Designing a minibinder against a 2Fe-2S ferredoxin domain

The target is a 2Fe-2S ferredoxin-type domain-containing protein from Pseudomonadota. Its binding site consists of a loop rich in cysteine and glycine, flanked by helices bearing methionines and glutamates.

Target sequence: MIEIRFVLTSGEVVTVASEEGISVMEAAVRNSVPGIAAECGGCLSCGTCHAHLSAEFAGRVPPPGEMESAMLDNVIDPRPGSRLTCQVIVTPALNGAEFRIPEGGY

Starting binder, 82 residues: QSASERRFHRLFFIALKNADVDLLNELRRAVRSGKMSVPKRMRGIVKLVLKMSQDELRRFAEEQSRRIRRFERRNGVTLNPQ

In silico complex, binder last:
Amino acid sequence: MIEIRFVLTSGEVVTVASEEGISVMEAAVRNSVPGIAAECGGCLSCGTCHAHLSAEFAGRVPPPGEMESAMLDNVIDPRPGSRLTCQVIVTPALNGAEFRIPEGGY
Amino acid sequence: QSASERRFHRLFFIALKNADVDLLNELRRAVRSGKMSVPKRMRGIVKLVLKMSQDELRRFAEEQSRRIRRFERRNGVTLNPQ
């Protein structure tokens, strides 16, 4: 199991244990993490899975592809670490990673 | 988000879920002619979709359909955007 931490807008940290091979979005939704939604199921049409990946882990995942990058241009509360978590796959390299929930979400 | 934008979002999702290339082409025409409005958050992906060849569009739709249906199966839900 891979440990992933979600930092809520309140400052509360929600830690989930995830299997490999599912998206970070799916891990969050399965654990009822506030502030991450899967309105479109990861089909890149909604942006409700947006979160900020901590800088320490940015190099441990593939960078955003063209479609993810195009959607990120229009998310609420963009940051350098912004990702659509439906596009980020849980791997052992993400053990201990932090994703911050954006302010002013969908 | 206007009623036109909500309708576009819903139809686009339905088209992707069902890999319905004909509906995707209808939506592309409606956007190009100004008859439907694209929600701001979707403008990036729609811009890319408008440029796709028919083969690219089919592959894209099939991949998104697989992602949506897998998510629904794994989580026991039926997604219904907006």
């Amino acid at each position: 199991m891979i440990e992933i931490r979600f930092v809520l807008t309140s400052g509360e940290v929600v830690t989930v244990a995830s299997e490999e091979g599912i998206s970070v979005m799916e891990a969050a939704v399965r654990n009822s993490v506030p502030g991450i939604a899967a309105e479109c199921g990861g089909c890149l049409s909604c942006g409700t899975c947006h979160a900020h990946l901590s800088a320490e882990f940015a190099g441990r995942v593939p960078p955003p592809g063209e479609m993810e990058s195009a959607m990120l241009d229009n998310v609420i509360d963009p940051r350098p670490g912004s990702r659509l978590t439906c596009q980020v796959i849980v791997t052992p390299a993400l053990n201990g990673a932090e994703f911050r929930i954006p302010e002013g979400g969908y | 988000q206007s009623a036109s934008e909500r309708r576009f979002h819903r139809l686009f999702f339905i088209a992707l879920k069902n890999a319905d290339v004909d509906l995707l082409n209808e939506l592309r025409r409606a956007v190009r002619s100004g008859k439907m409005s694209v929600p701001k958050r979707m403008r990036g992906i729609v811009k890319l979709v408008l440029k796709m060849s028919q083969d690219e569009l089919r592959r894209f739709a099939e991949e998104q359909s697989r992602r949506i249906r897998r998510f629904e199966r794994r989580n026991g839900v039926t997604l219904n955007p907006q």

Every structure and outcome described here was predicted by computation, and none was measured.

At the start, the binder's helix 1 laid Phe12, Phe13 and Leu16 against target loop residues Cys40, Cys43 and Ser45. Helix 3 paired Arg41 with target Glu39 and set Ile45 and Leu48 against target Met67. Helix 4 touched both regions and extended to target Met25, Glu26 and Gln87. Each mutant was made from, and compared with, the working design, meaning the best one so far.

1. Arg41Leu, in binder helix 3, left predicted affinity about the same. Leucine gave up the salt bridge to target Glu39, kept contact with Cys46, and added packing against Met71, Asn74 and Val75. Binder His9 also gained a hydrogen bond to the backbone of target Ser45. These gains may have offset the lost charge pair. The replacement was not kept.

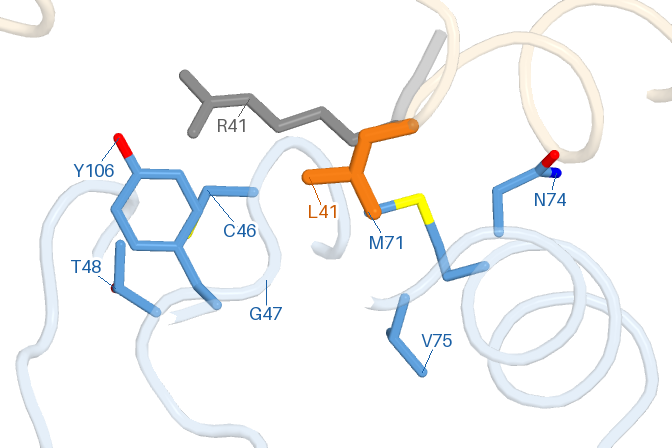
Arg41Leu, with the old side chain in gray, the new one in orange, and target residues including Cys46, Met71, Asn74 and Val75 in blue. Here and below, any dashes link polar atoms that lie close in one sampled model; the text counts only contacts that most of the models share.

2. Gln82His, at the binder's C-terminus, made no appreciable difference to predicted affinity. Glutamine had no lasting contact and histidine only grazed target Glu39, so the interface was little altered. The working design retained glutamine.

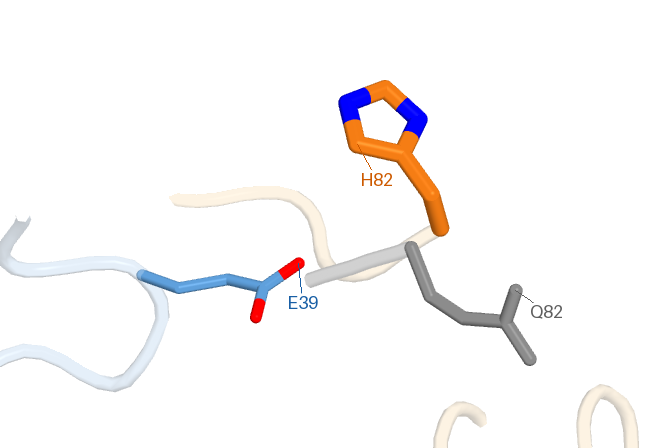
Gln82His with target Glu39.

3. Ser37Arg, Gly44Ser and Leu48Lys together were expected to reduce affinity. Binder position 37 made no stable contact either way. Ser44 added a hydrogen bond to target Asn74, while Lys48 kept leucine's packing partners and formed a salt bridge with target Glu66. The contacts do not explain the decline, although placing a charge beside target Met67 may carry a desolvation cost. The mutant was dropped.

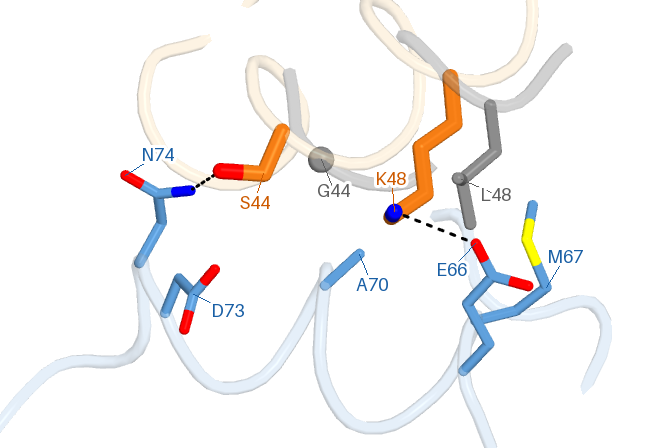
Leu48Lys and Gly44Ser with target Glu66, Met67, Ala70 and Asn74.

4. With His9Asp, in binder helix 1, predicted affinity was essentially unchanged. Histidine had only brushed target Glu39, Ser45 and Cys46, and aspartate made no lasting contact. Binder Arg41 traded its salt bridge for a hydrogen bond to the backbone of target Ser45. Histidine apparently contributed little, but it stayed in the working design.

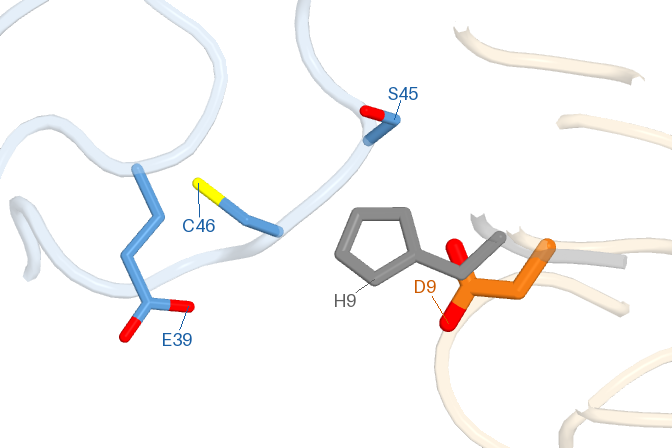
His9Asp with target Glu39, Ser45 and Cys46.

5. Arg41Lys, Met42Leu and Asn75Asp lowered predicted affinity. The original residues had engaged target Glu39 and Cys46, Ser45, and Glu26, respectively. The mutant could not be placed reliably on the target and was discarded. Binder Asp75 might repel target Glu26, but there were no dependable contacts to test that idea.

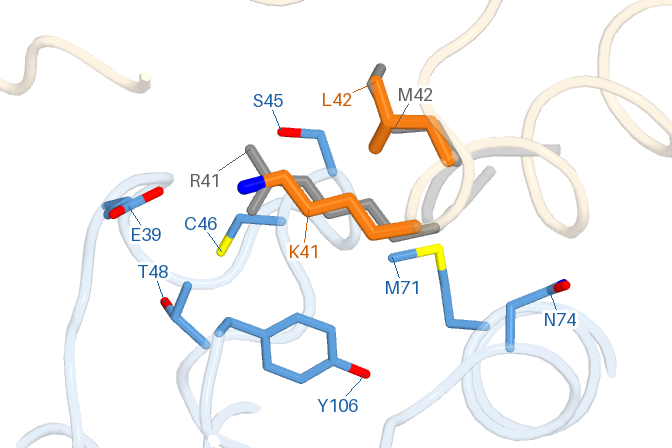
Arg41Lys and Met42Leu with target Glu39, Ser45 and Cys46.

6. Lys40Arg, in binder helix 3, was neutral for predicted affinity and was not adopted. Lysine skimmed target Asn74, and arginine skimmed Asn74 and Ile76. Exchanging positive side chains at the rim seemed to matter little.

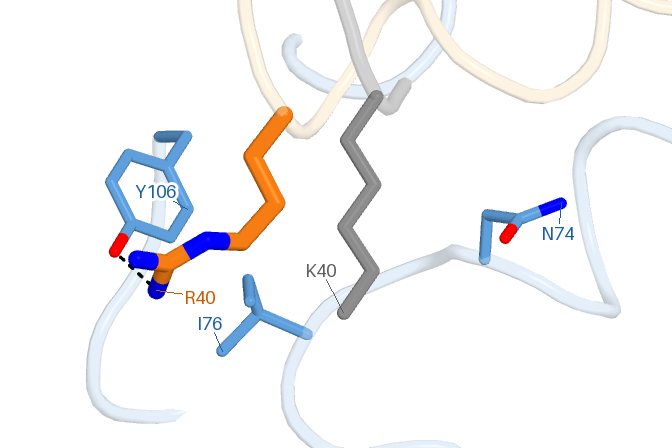
Lys40Arg with target Asn74, Ile76 and Tyr106.

7. For Leu48Gln, Arg67Leu and Gln82Asp, predicted affinity was lower. Binder Gln48 stayed against target Met67 and Ala70 but lost Glu66. Binder Leu67 could not make arginine's hydrogen bond to target Gln87, and position 82 remained uninvolved. Either loss could have contributed, and none of the replacements was kept.

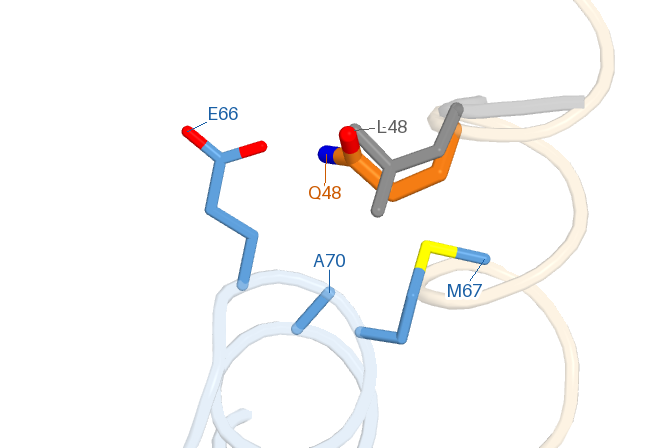
Leu48Gln with target Glu66, Met67 and Ala70.

8. Phe13Trp, in binder helix 1, was expected to enhance affinity. Phenylalanine had rested on target Cys40 and Cys43. Tryptophan gave up Cys43 but both packed against Cys40 and hydrogen-bonded to its backbone. Loops often leave backbone carbonyls available, and the indole NH supplies a donor that phenylalanine lacks, which probably explains the gain. This mutant became the working design.

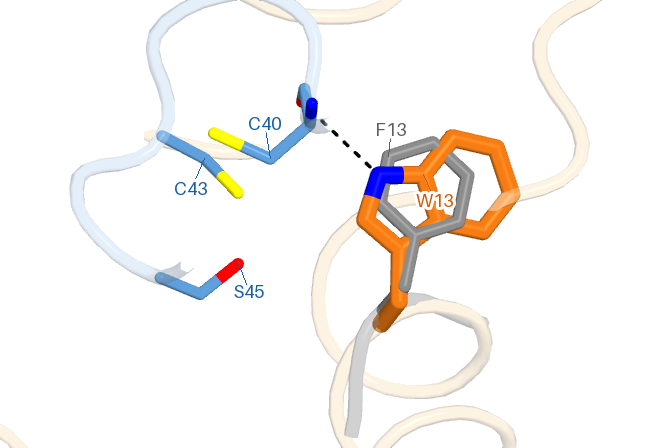
Phe13Trp with target Cys40, Cys43 and Ser45.

9. Phe12Met, at the adjacent binder position, reduced predicted affinity. The ring had lain against target Ser45, whereas methionine found no steady partner. Binder Trp13 also lost its hydrogen bond, and Leu16 lost contact with target Cys43. The rigid ring may help seat this whole face of helix 1, and it was retained.

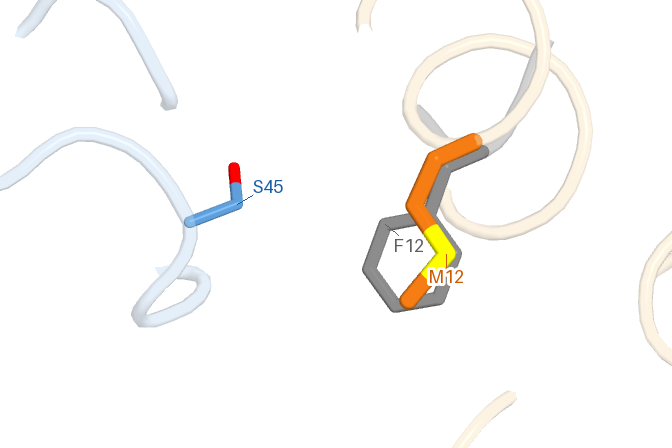
Phe12Met with target Ser45.

10. Met42Phe, in binder helix 3, gave lower predicted affinity. Methionine had touched target Ser45, and phenylalanine reached Cys46 as well, while binder Asn75 gained a hydrogen bond to target Arg30. However, the binder again lost the Trp13 hydrogen bond and the Leu16 packing, suggesting that the extra bulk disturbed helix 1. Methionine stayed.

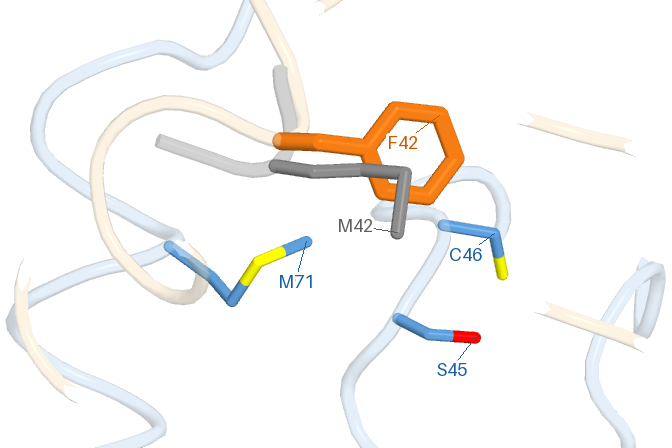
Met42Phe with target Ser45, Cys46 and Met71.

11. His9Ile, Ala30Leu and Leu48His were expected to reduce affinity and were set aside. Binder Ile9 lost histidine's faint contacts, and position 30, in helix 2, remained off the interface. Binder His48 kept target Glu66 and Met67 but lost Ala70. Binder Trp13 exchanged its hydrogen bond for packing against target Cys43. No single replacement could be blamed.

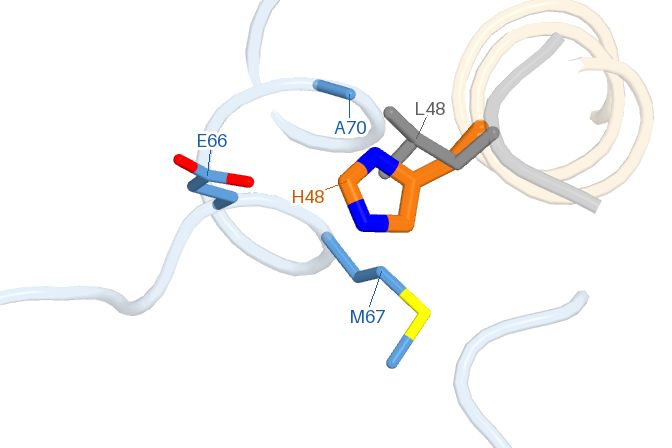
Leu48His with target Glu66, Met67 and Ala70.

12. With Phe12Leu, Leu16Met and Pro81Asn, predicted affinity fell. Binder Met16 preserved the contact with target Cys43, but Leu12 lost target Ser45 and Asn81 lost target Glu39. Binder Trp13 again touched target Cys43 and lacked its hydrogen bond. This fits a supporting role for the ring at position 12, without isolating it. The working design was unchanged.

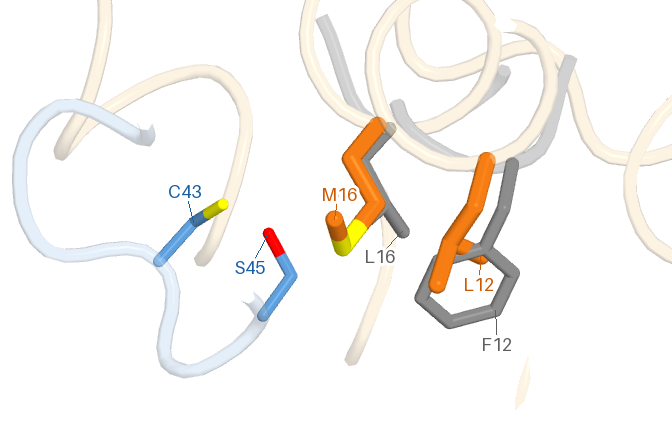
Leu16Met and Phe12Leu with target Cys43 and Ser45.

13. His9Tyr was expected to enhance affinity greatly. Where histidine had only grazed target Glu39 and Ser45, tyrosine packed against both and against Cys46, and hydrogen-bonded to Glu39. The longer side chain probably closed a gap while delivering a hydroxyl to an acidic partner. It joined Trp13 in the working design.

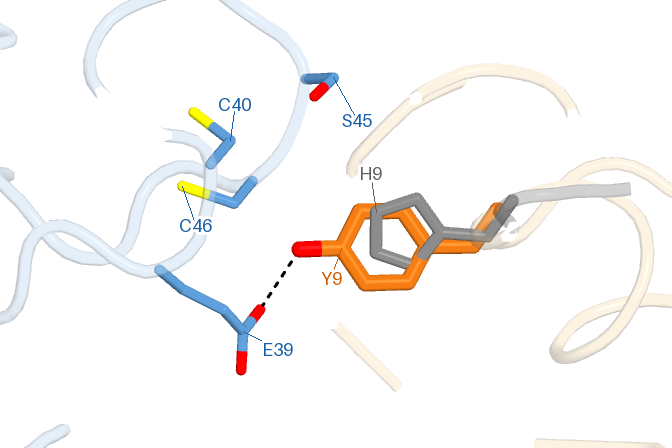
His9Tyr with target Glu39, Cys40, Ser45 and Cys46.

14. Tyr9Trp lowered predicted affinity. Tryptophan covered the same target residues plus Cys40, and binder Ile45 gained target Leu44, but the hydrogen bond from position 9 to target Glu39 disappeared. A well-placed hydroxyl therefore seemed more valuable here than a larger aromatic surface. Tyrosine was retained.

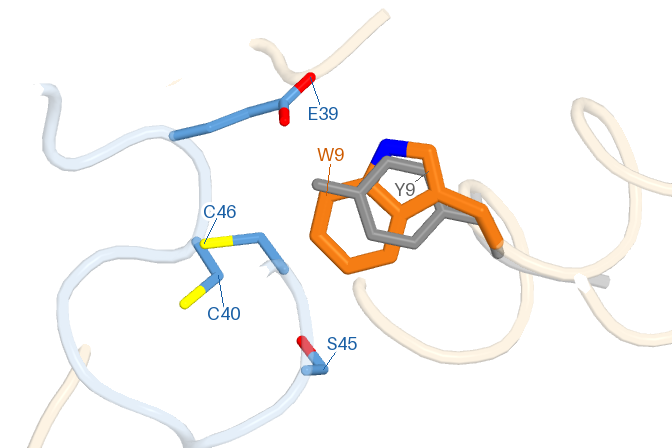
Tyr9Trp with target Glu39, Cys40, Ser45 and Cys46.

15. For Leu16Ile, Ile45Leu and Arg74Gln, predicted affinity was lower. Binder Ile16 still met target Cys43, and Leu45 added target Leu44 and Ser45 to Met67 and Met71. In helix 4, Gln74 removed a positive charge near target Arg30 but sacrificed the salt bridge to target Glu26. That loss may have outweighed the added packing, though it was not tested alone. The mutant was dropped.

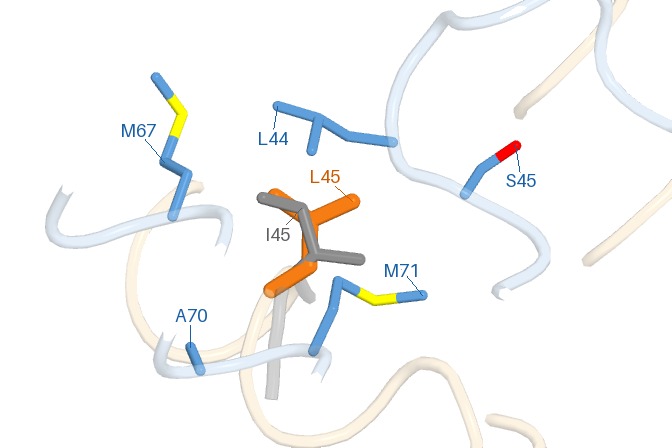
Ile45Leu with target Leu44, Ser45, Met67 and Met71.

16. Arg41Lys, Phe60Tyr and Gln64Met gave higher predicted affinity, and all were carried forward. Binder Lys41 kept the salt bridge to target Glu39 and the packing against Cys46, but lost a hydrogen bond that arginine had by then made to the Cys46 backbone. In helix 4, Tyr60 and Met64 met target Met67 and Cys43, as their predecessors had. Binder Tyr9 and Met42 lost target Ser45. The contacts do not account for the gain. Methionine may suit the fairly nonpolar cysteine better than glutamine does, but the credit belongs to the combination.

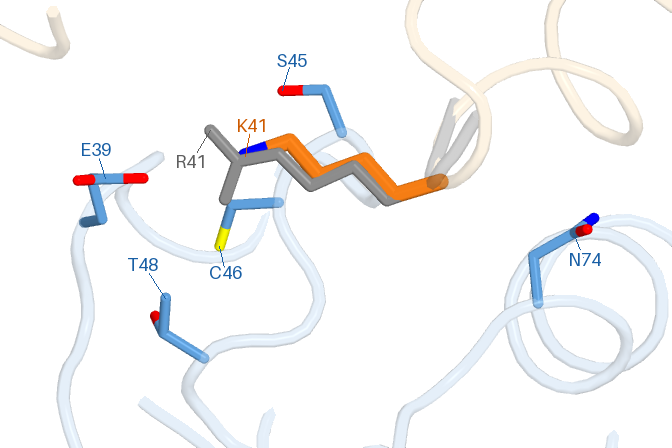
Arg41Lys with target Glu39, Ser45 and Cys46.

17. Lys41Pro was expected to reduce affinity. Proline lost target Glu39 and Cys46 and only brushed Met71 and Asn74, although binder Tyr9 and Met42 regained target Ser45. Leucine had earlier been tolerated without a salt bridge, so the likelier cause was losing it with little packing in return, perhaps along with strain from proline in a helix. Lysine stayed.

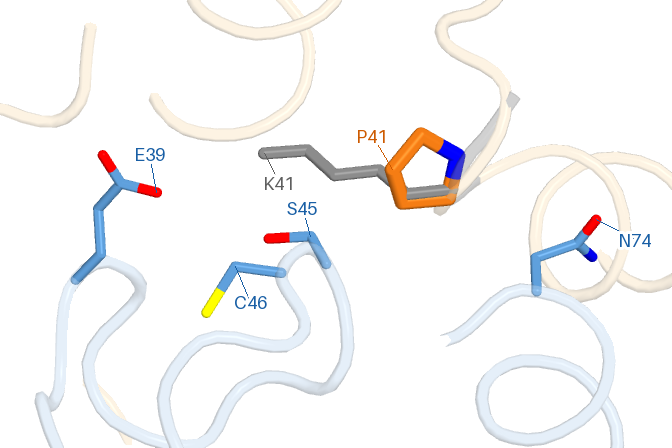
Lys41Pro with target Glu39, Cys46 and Asn74.

18. With Tyr9Glu, Ile45Leu and Arg67Asn, predicted affinity was far lower. Binder Glu9 lost tyrosine's hydrogen bond and packing, Leu45 traded target Leu44 for Ser45, and Asn67 no longer reached target Gln87. Binder Lys41 and Pro81 also let go of target Glu39. Repulsion between the glutamates is plausible, but aspartate at position 9 had been no worse than histidine, so removing tyrosine may have mattered more than adding charge. The mutant was discarded.

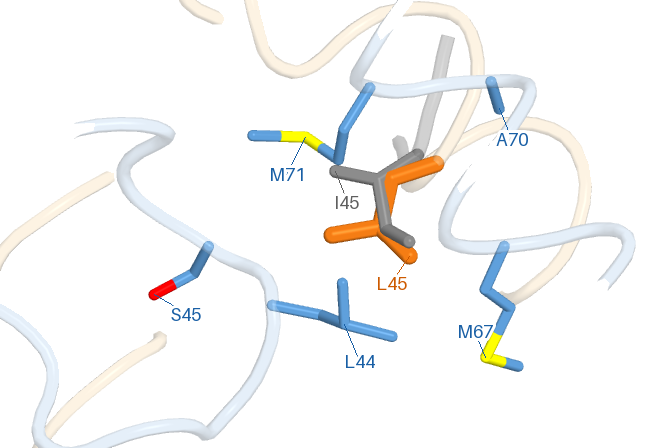
Ile45Leu with target Leu44, Ser45, Met67 and Met71.

19. Lys41Met, Met52Ile and Phe71Gln were expected to reduce affinity sharply and were not kept. Beforehand, binder Lys41 had paired with target Glu39, loop residue Met52 had grazed target Met67, and Phe71 had covered target Met25, Ala38 and Gly41. A polar amide would probably suit that nonpolar patch poorly, but no reliable complex emerged, leaving the cause uncertain.

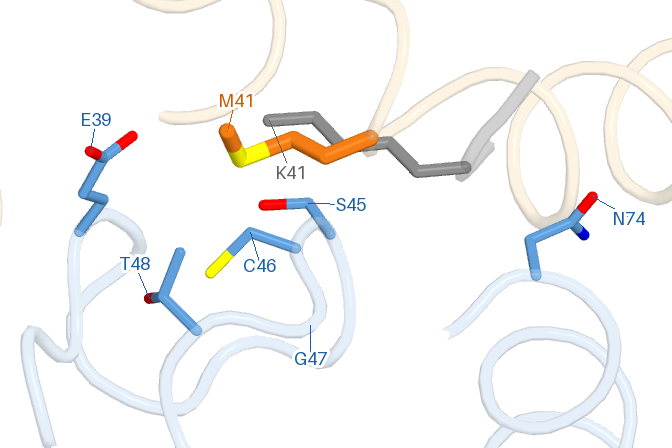
Lys41Met with target Glu39, Ser45 and Cys46.

The best design overall was mutant 16, carrying His9Tyr, Phe13Trp, Arg41Lys, Phe60Tyr and Gln64Met. Its predicted affinity was far higher than that of the starting binder, and its interface was modelled with confidence.

Final sequence: QSASERRFYRLFWIALKNADVDLLNELRRAVRSGKMSVPKKMRGIVKLVLKMSQDELRRYAEEMSRRIRRFERRNGVTLNPQ

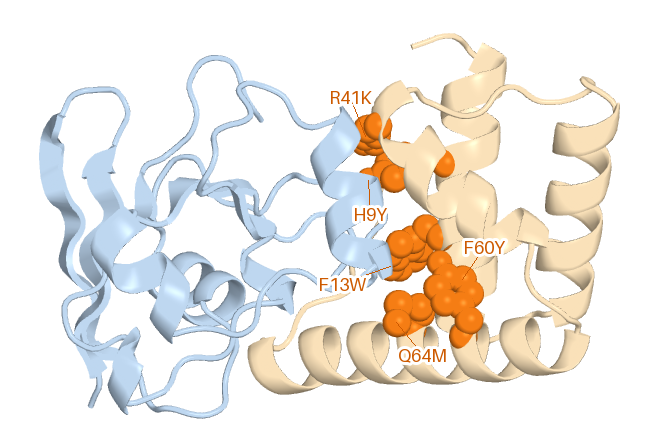
The final complex, with the target in pale blue, the binder in pale orange, and side chains that differ from the start as orange spheres.

Against this target, the predictions most clearly favor aromatic side chains that both cover the cysteine-rich loop and hydrogen-bond to it: binder Tyr9 at target Glu39, and binder Trp13 at the backbone of target Cys40. They also favor Phe12 against target Ser45. In the best model, nonpolar binder residues Leu16, Met64 and Ile68 surrounded target Cys43.

In helix 3, the predictions favor a side chain at position 41 that reaches target Cys46 and adds either a salt bridge or further packing. They also support hydrophobic residues at 45 and 48, along with an aromatic at 60, around target Met67. Further along helix 4, they support Arg67 at target Gln87, Phe71 on the target's Met25 patch, and Arg74 and Asn75 at target Glu26. Apart from position 41, the evidence for these preferences came only from combined replacements.

The predictions argue against losing the ring at binder position 12, replacing Tyr9 even with a larger aromatic, or putting phenylalanine at 42 or proline at 41. More tentatively, they disfavor polar residues at 48 and 71. Overall, they favor preserving helix 1's hydrogen bonds to the target loop over adding packing at their expense.